Biochemist: What surface does the binder cover on this ASCH domain-containing protein from Treponema sp.?

Structural biologist: A patch of helices and loops, rich in acidic side chains with hydrophobic ones among them.

Biochemist: The target sequence is MTSDEYWQKFLKETGKDPGLKYHGEFQFGLGEEHDKSLSSLVLSGAKTAVTSSLYAFQIDMESVPKKGNYYILTDDKDSPLCVIHEINVTIMAFKDVTWEYARKEGEDQNIEQWRENHIEFFKDEAELMGYDFSEDMPVVFEEFEVVYK

The starting minibinder is GIESLIRKLEPEDAKELREVLDDIEKDVKKLIKEGKEPSEILAKAMAQLADFFADILENKDLSPGEKAAVIDIYIGVAKQLRRKIPELLFILRQ

Predicted starting complex, target first:
């Protein structure tokens, strides 16, 4: 099933306006094991947020998600998994992400672990995309909910 | 994502690209486990992808419009692959 077909199924089954549109697809990693994938955390409700580098959006010339946007979470074969709805989007410095924010990502046990893991990830991403990681770099913190499976 | 871009190719080319991407994924995972630098991993992945698309553009009798469409697919797949490598590094280091 394509994302467009899945979106139309969502609109029909939930009684939403047939003209409502989704803003894109969302996908995590290459995925090796279903139980370890970030997609599984979203589907279970354990993950309701994500933190991304603003520089990555700028380099790829992609629009930053906005409150009220809809996205389709897909697996590594682009098969639809769920519809997500953006509840809030906050841009802040990486160093300003507190545990109150980070815990919503459902990935880590405390702020220190969250920071270590995200510093490691962003340094690799920065090298590969051609930006500079710093504690002051702007990150995009998205909060979302699953509205259809 | 990558699969939706693959589906824009002719069926035989789409099948071959899936095989190339499977091989790239296996090579990337191997290089990560060997502790290779992210830039080296990316360079090897991009070279394999570029070879596949160069073959289509050089060896198929395509119109200018068809070539432009293939180039757009290549750019999209390359962007997606570049974005996925840091995520795979993160997952496999767990």
């Amino acid at each position: 099933m394509t994302s467009d077909e899945y979106w139309q199924k969502f609109l029909k089954e939930t009684g939403k306006d047939p003209g409502l549109k989704y803003h894109g697809e969302f996908q995590f990693g290459l995925g090796e094991e279903h139980d370890k994938s970030l997609s599984s955390l979203v589907l279970s409700g354990a993950k309701t947020a994500v933190t991304s580098s603003l520089y990555a959006f700028q380099i790829d010339m992609e629009s930053v998600p906005k409150k009220g946007n809809y996205y389709i979470l897909t697996d590594d074969k682009d098969s639809p998994l769920c519809v997500i709805h953006e509840i809030n989007v906050t841009i802040m410095a990486f160093k300003d992400v507190t545990w109150e924010y980070a815990r919503k990502e459902g990935e880590d046990q405390n702020i220190e672990q969250w920071r270590e893991n995200h510093i490691e990830f962003f340094k690799d991403e920065a090298e590969l995309m051609g930006y500079d990681f710093s504690e002051d770099m702007p990150v995009v913190f998205e909060e979302f909910e699953v509205v259809y499976k | 994502g990558i699969e939706s871009l693959i589906r824009k190719l002719e069926p035989e080319d789409a099948k071959e690209l899936r095989e190339v991407l499977d091989d790239i994924e296996k090579d990337v995972k191997k290089l990560i486990k060997e502790g290779k630098e992210p830039s080296e991993i990316l360079a090897k992945a991009m070279a394999q992808l570029a070879d596949f698309f160069a073959d289509i553009l050089e060896n198929k009798d395509l119109s200018p419009g068809e070539k432009a469409a293939v180039i757009d697919i290549y750019i999209g797949v390359a962007k997606q692959l570049r974005r996925k490598i840091p995520e795979l590094l993160f997952i496999l280091r767990q």

Structural biologist: All structures and outcomes here come from a prediction model, not from measurement, and real binding may differ.

Biochemist: The first step makes E3V, K29E and K84L in the binder. What do the old residues touch?

Structural biologist: Glu3 lies against target Lys77 and Asp78, Lys29 pairs with target Glu32, and Lys84 hydrogen-bonds to target Gln27 beside Gly29 and Leu30. The variant comes out behind in the prediction. Val3 keeps its contacts, but the salt bridge and the Gln27 bond disappear, which probably explains the loss.

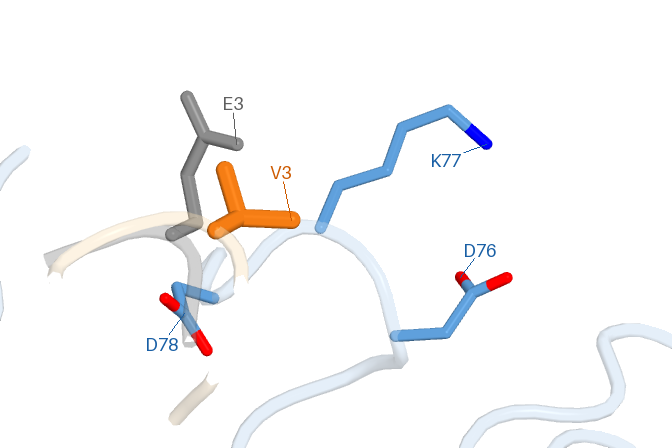
Change E3V near target Asp76, Lys77 and Asp78, with the old side chain gray, the new one orange and target residues blue. Throughout, dashed lines are the polar contacts of just the one model drawn; the text goes by what most predictions agree on, which may be fewer bonds.

Biochemist: Back on the parent sequence, what about P38Y with K79S?

Structural biologist: Pro38 rests on target Glu127 and Leu128, while Lys79 hydrogen-bonds to the backbone of target Asp60. This is a large predicted loss, and the binder has no reliable placement. Tyrosine may be too bulky, or serine too short.

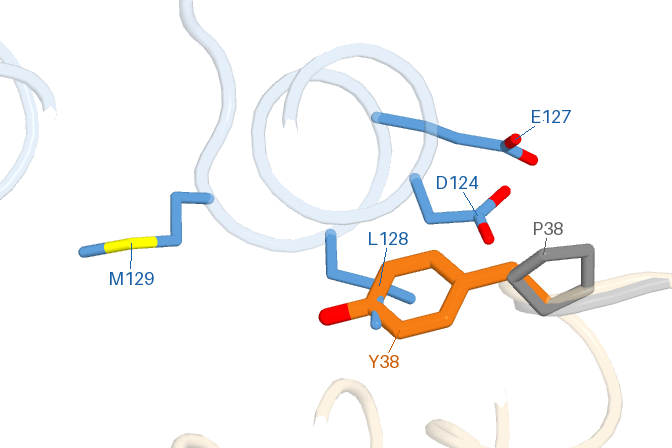
Change P38Y, overlaid on the earlier pose, with target Asp124, Glu127, Leu128 and Met129.

Biochemist: And E25D with K79F?

Structural biologist: Binder Glu25 touches target Leu30, and Lys79 has that Asp60 bond. The pair comes out behind in the prediction. Phe79 still meets Asp60 but cannot hydrogen-bond, and Asp25 sits near target Glu32, where like charges may repel.

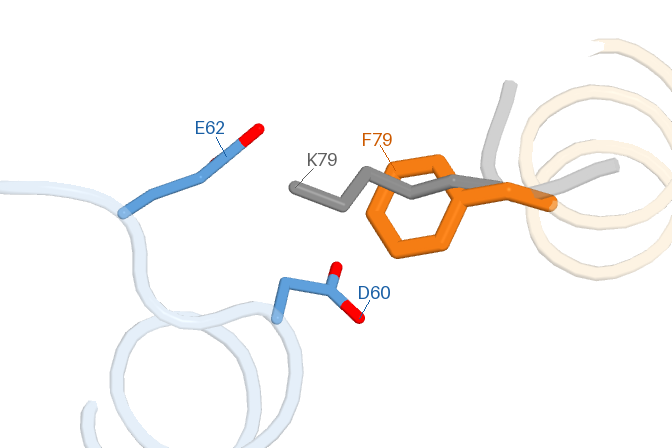
Change K79F with target Asp60 and Glu62.

Biochemist: What happens with K84R and R93M?

Structural biologist: Lys84 bonds to target Gln27, and Arg93, near the end of the binder's fourth helix, forms a salt bridge with target Asp124. The result is a predicted loss. Both links vanish, plausibly at a cost: Arg84 keeps only target Leu30, and Met93 just grazes target Glu120.

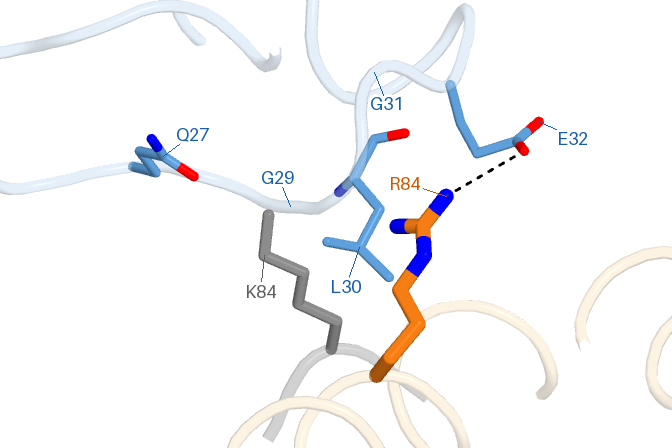
Change K84R with target Gln27, Gly29, Leu30, Gly31 and Glu32.

Biochemist: How about P86R and E87W?

Structural biologist: Pro86 sits against target Phe121, Glu125 and Leu128. Glu87 touches Phe121 and bonds to the backbone of target Gly29. The variant comes out about level. Arg86 gains a salt bridge to Glu125 and Trp87 bonds to the backbone of target Phe28, but binder Lys84 loses Gln27, so the effects may cancel.

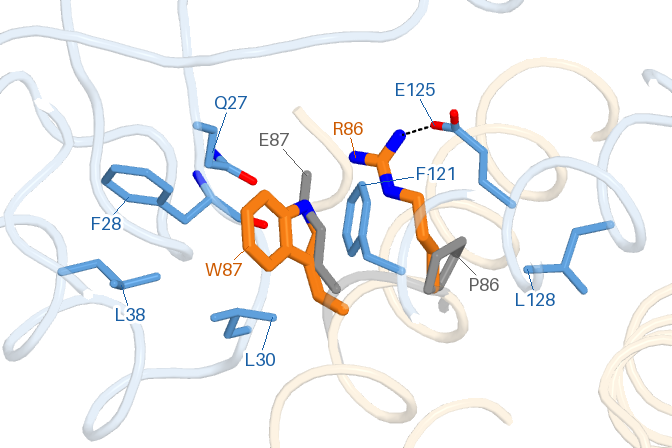
Changes E87W and P86R with target Gln27, Phe28, Leu30, Leu38, Phe121, Glu125 and Leu128.

Biochemist: Next, L42N with E87K?

Structural biologist: Leu42 contacts target Leu128, and Glu87 lies by target Gly29 and Phe121. The prediction hardly moves. Asn42 still reaches Leu128, while Lys87 keeps Phe121 and bonds to the Phe28 backbone. Position 87 seems to tolerate either charge.

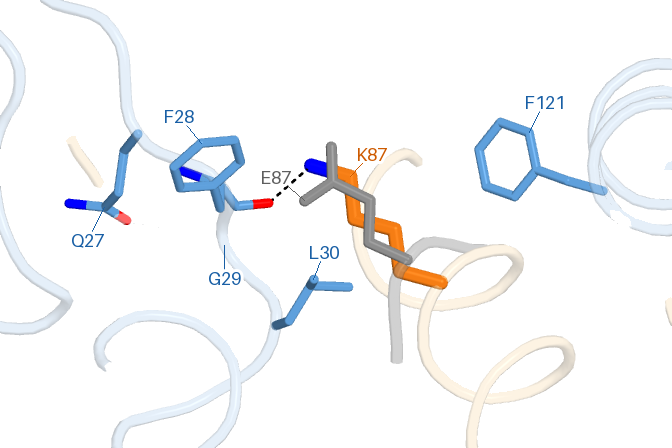
Change E87K with target Gln27, Phe28, Gly29, Leu30 and Phe121.

Biochemist: And L89F together with R93E?

Structural biologist: Both old residues meet target Asp124, Leu89 by packing and Arg93 by charge. The variant falls far behind in the prediction, with no dependable pose. Glutamate would face another acid and phenylalanine might crowd the site, but their effects can't be separated.

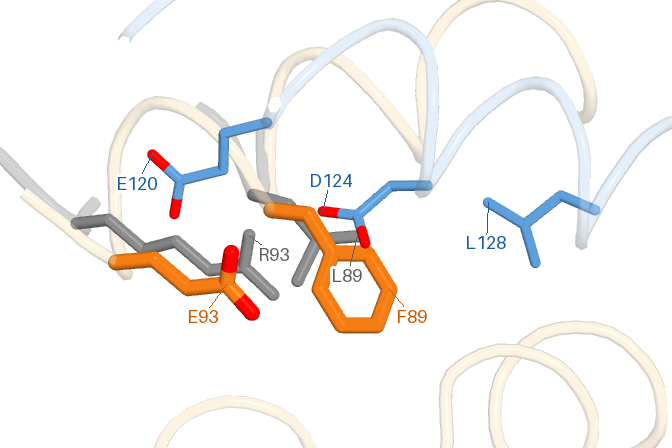
Changes R93E and L89F with target Glu120, Asp124 and Leu128.

Biochemist: What about S4G, R83E and E87D?

Structural biologist: Ser4 makes a backbone hydrogen bond with target Asp78, Arg83 bridges to target Asp60 and Glu62, and Glu87 bonds to target Gly29. The predicted loss is large, and the model cannot place the binder with confidence. I suspect the charge reversal beside two acids, though it isn't tested alone.

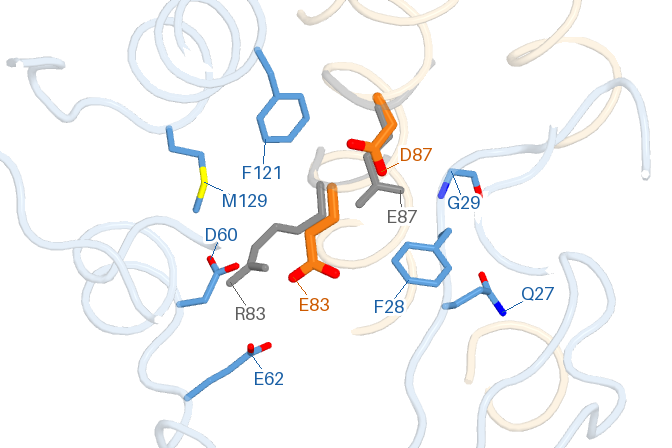
Changes R83E and E87D, overlaid on the earlier pose, with target Gln27, Phe28, Gly29, Asp60, Glu62, Phe121 and Met129.

Biochemist: How do K79Q and L89V fare?

Structural biologist: Lys79 contacts target Asp60, and Leu89 target Asp124. This pair ends up far behind in the prediction. Both replacements only brush those partners, and binder Ile85 loses target Leu128. Shorter side chains may leave the fourth helix poorly seated.

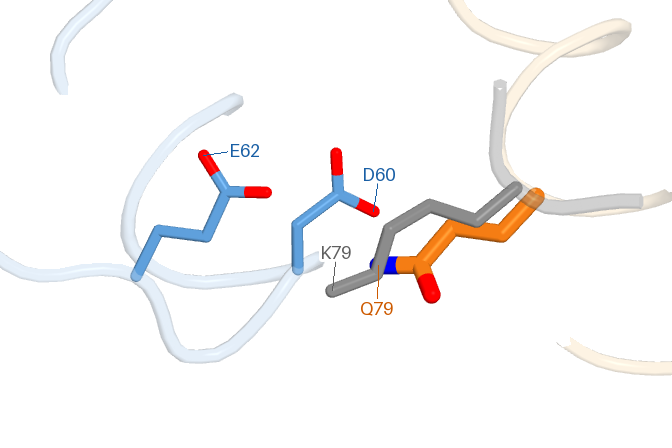
Change K79Q with target Asp60 and Glu62.

Biochemist: Then S4K, S39K and E87W?

Structural biologist: Ser4 has its backbone bond to target Asp78, Ser39 only skims target Glu127 and Leu128, and Glu87 meets target Gly29 and Phe121. It is a predicted gain, and all three enter the parent sequence. Lys4 adds a salt bridge to target Glu25, Lys39 lies against Glu127, and Trp87 contacts target Gly29, Leu38 and Phe121. Lysines plausibly suit this acidic surface, and tryptophan the hydrophobic spot, but the credit is shared.

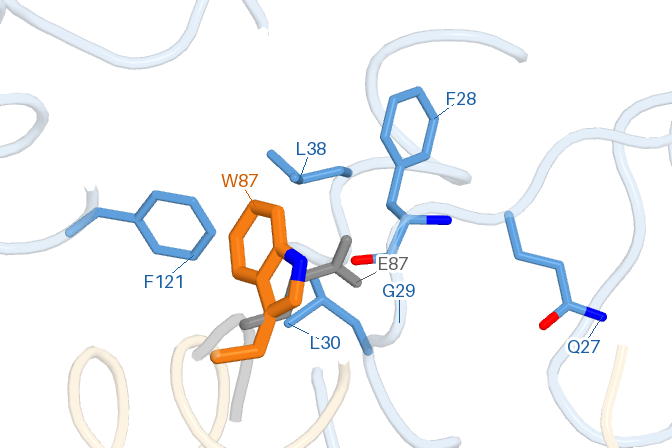
Change E87W with target Gln27, Phe28, Gly29, Leu30, Leu38 and Phe121.

Biochemist: From that parent sequence, what do K4S, L31M and W87Q do?

Structural biologist: Lys4 and Trp87 make the contacts just described, and binder Leu31 has no lasting partner on the target. The prediction is about even, so the parent sequence stays. The Glu25 bridge goes, Met31 finds no partner either, and Gln87 touches target Phe121 and bonds to the Phe28 backbone. Neither Lys4 nor Trp87 looks indispensable.

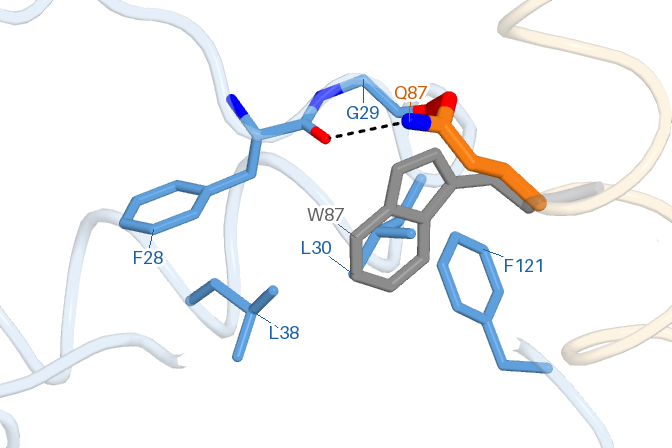
Change W87Q with target Phe28, Gly29, Leu30, Leu38 and Phe121.

Biochemist: And R83K with P86A?

Structural biologist: Arg83 pairs with target Asp60 and Glu62, and Pro86 rests on target Phe121, Glu125 and Leu128. The variant comes out ahead in the prediction and becomes the parent sequence. Lys83 keeps only Glu62 and Ala86 only Phe121, but binder Lys79 now bridges to Glu62, Lys39 gains a backbone bond with target Glu127, and Phe90 reaches target Glu120. Removing a proline may let the helix settle better, although neither change is isolated.

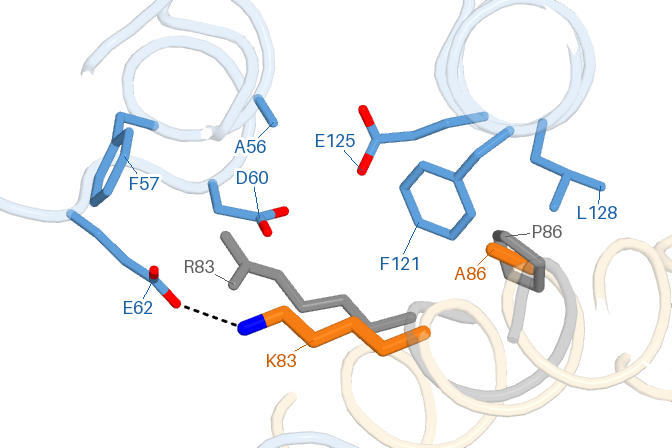
Changes R83K and P86A with target Ala56, Phe57, Asp60, Glu62, Phe121, Glu125 and Leu128.

Biochemist: What of K84R, I91E and R93K?

Structural biologist: Lys84 now just grazes target Gly31, Ile91 lies against target His34, and Arg93 pairs with target Asp124. The outcome is essentially unchanged, and nothing is kept. Lys93 preserves the bridge. Arg84 bonds to the backbone of target Leu30, perhaps offsetting Glu91's approach to target Glu33.

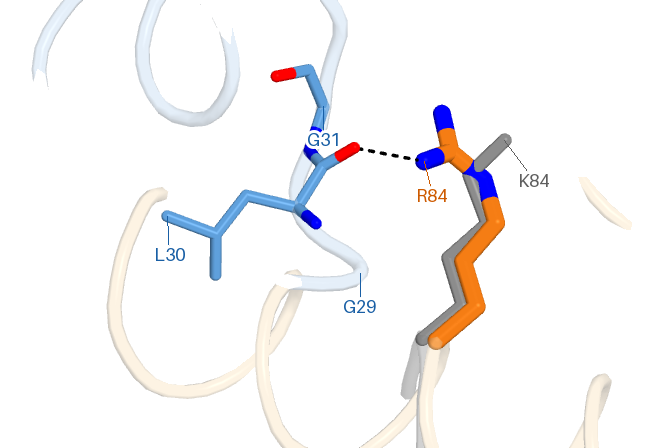
Change K84R with target Gly29, Leu30 and Gly31.

Biochemist: And I2M, K83R and K84R?

Structural biologist: Ile2 and Lys84 lightly touch target Asp78 and Gly31, respectively, and Lys83 pairs with target Glu62. Together the changes bring a predicted loss. Met2 stays peripheral, Arg83 regains target Asp60, and Arg84 bonds to target Leu30, while binder Lys39 loses its backbone bond with Glu127. These contacts don't clearly explain the result.

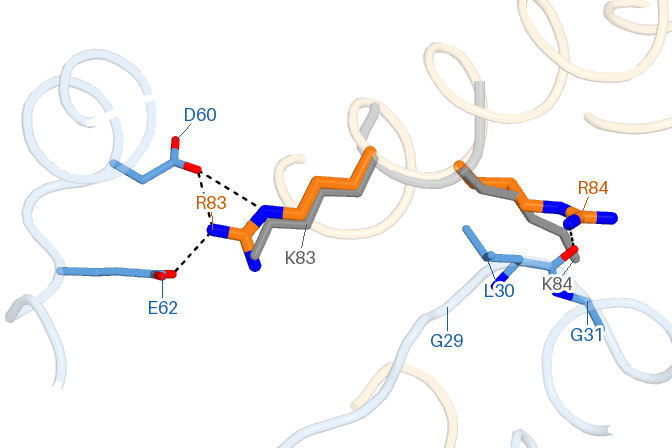
Changes K83R and K84R with target Gly29, Leu30, Gly31, Asp60 and Glu62.

Biochemist: What about K83R with I91E?

Structural biologist: Lys83 meets target Glu62, and Ile91 target His34. The variant draws level with the parent sequence, which stays. Arg83 bridges to both Asp60 and Glu62, and Glu91 bonds to the His34 backbone while sitting near target Glu33. Either basic residue seems acceptable at 83.

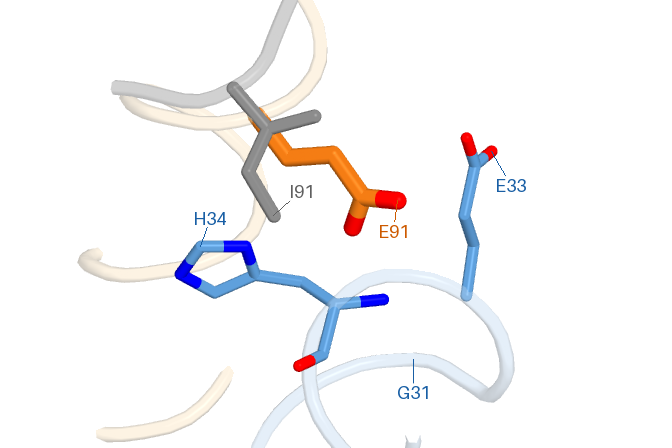
Change I91E with target Gly31, Glu33 and His34.

Biochemist: Which design is best overall?

Structural biologist: The one carrying S4K, S39K, R83K, P86A and E87W. It comes out far ahead of the start in the prediction, with a confidently modelled interface.

Its sequence is GIEKLIRKLEPEDAKELREVLDDIEKDVKKLIKEGKEPKEILAKAMAQLADFFADILENKDLSPGEKAAVIDIYIGVAKQLRKKIAWLLFILRQ

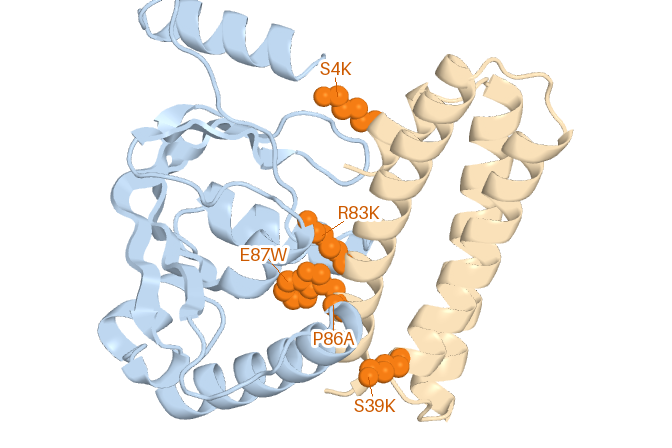
The final complex, with the target pale blue, the binder pale orange and side chains that differ from the start as orange spheres.

Biochemist: So what does this target want from a binder?

Structural biologist: The predictions favor a fourth helix that offers positive charges to the target's acids: lysine at 79 and lysine or arginine at 83 toward Glu62, Arg82 toward Asp60, and arginine or lysine at 93 toward Asp124. Between them, binder Ile85, Ala86, Leu89 and Phe90 cover the patch around target Phe121 and Leu128, while position 87 accepts tryptophan or several long polar side chains. Outside that helix, the best design has Pro38 and Lys39 against target Glu127, and Lys4 by target Glu25.

They disfavor acids at 83 or 93, uncharged residues at 79, tyrosine at 38, and phenylalanine or valine at 89. Each of those appears only alongside other changes, so these cautions are inferences.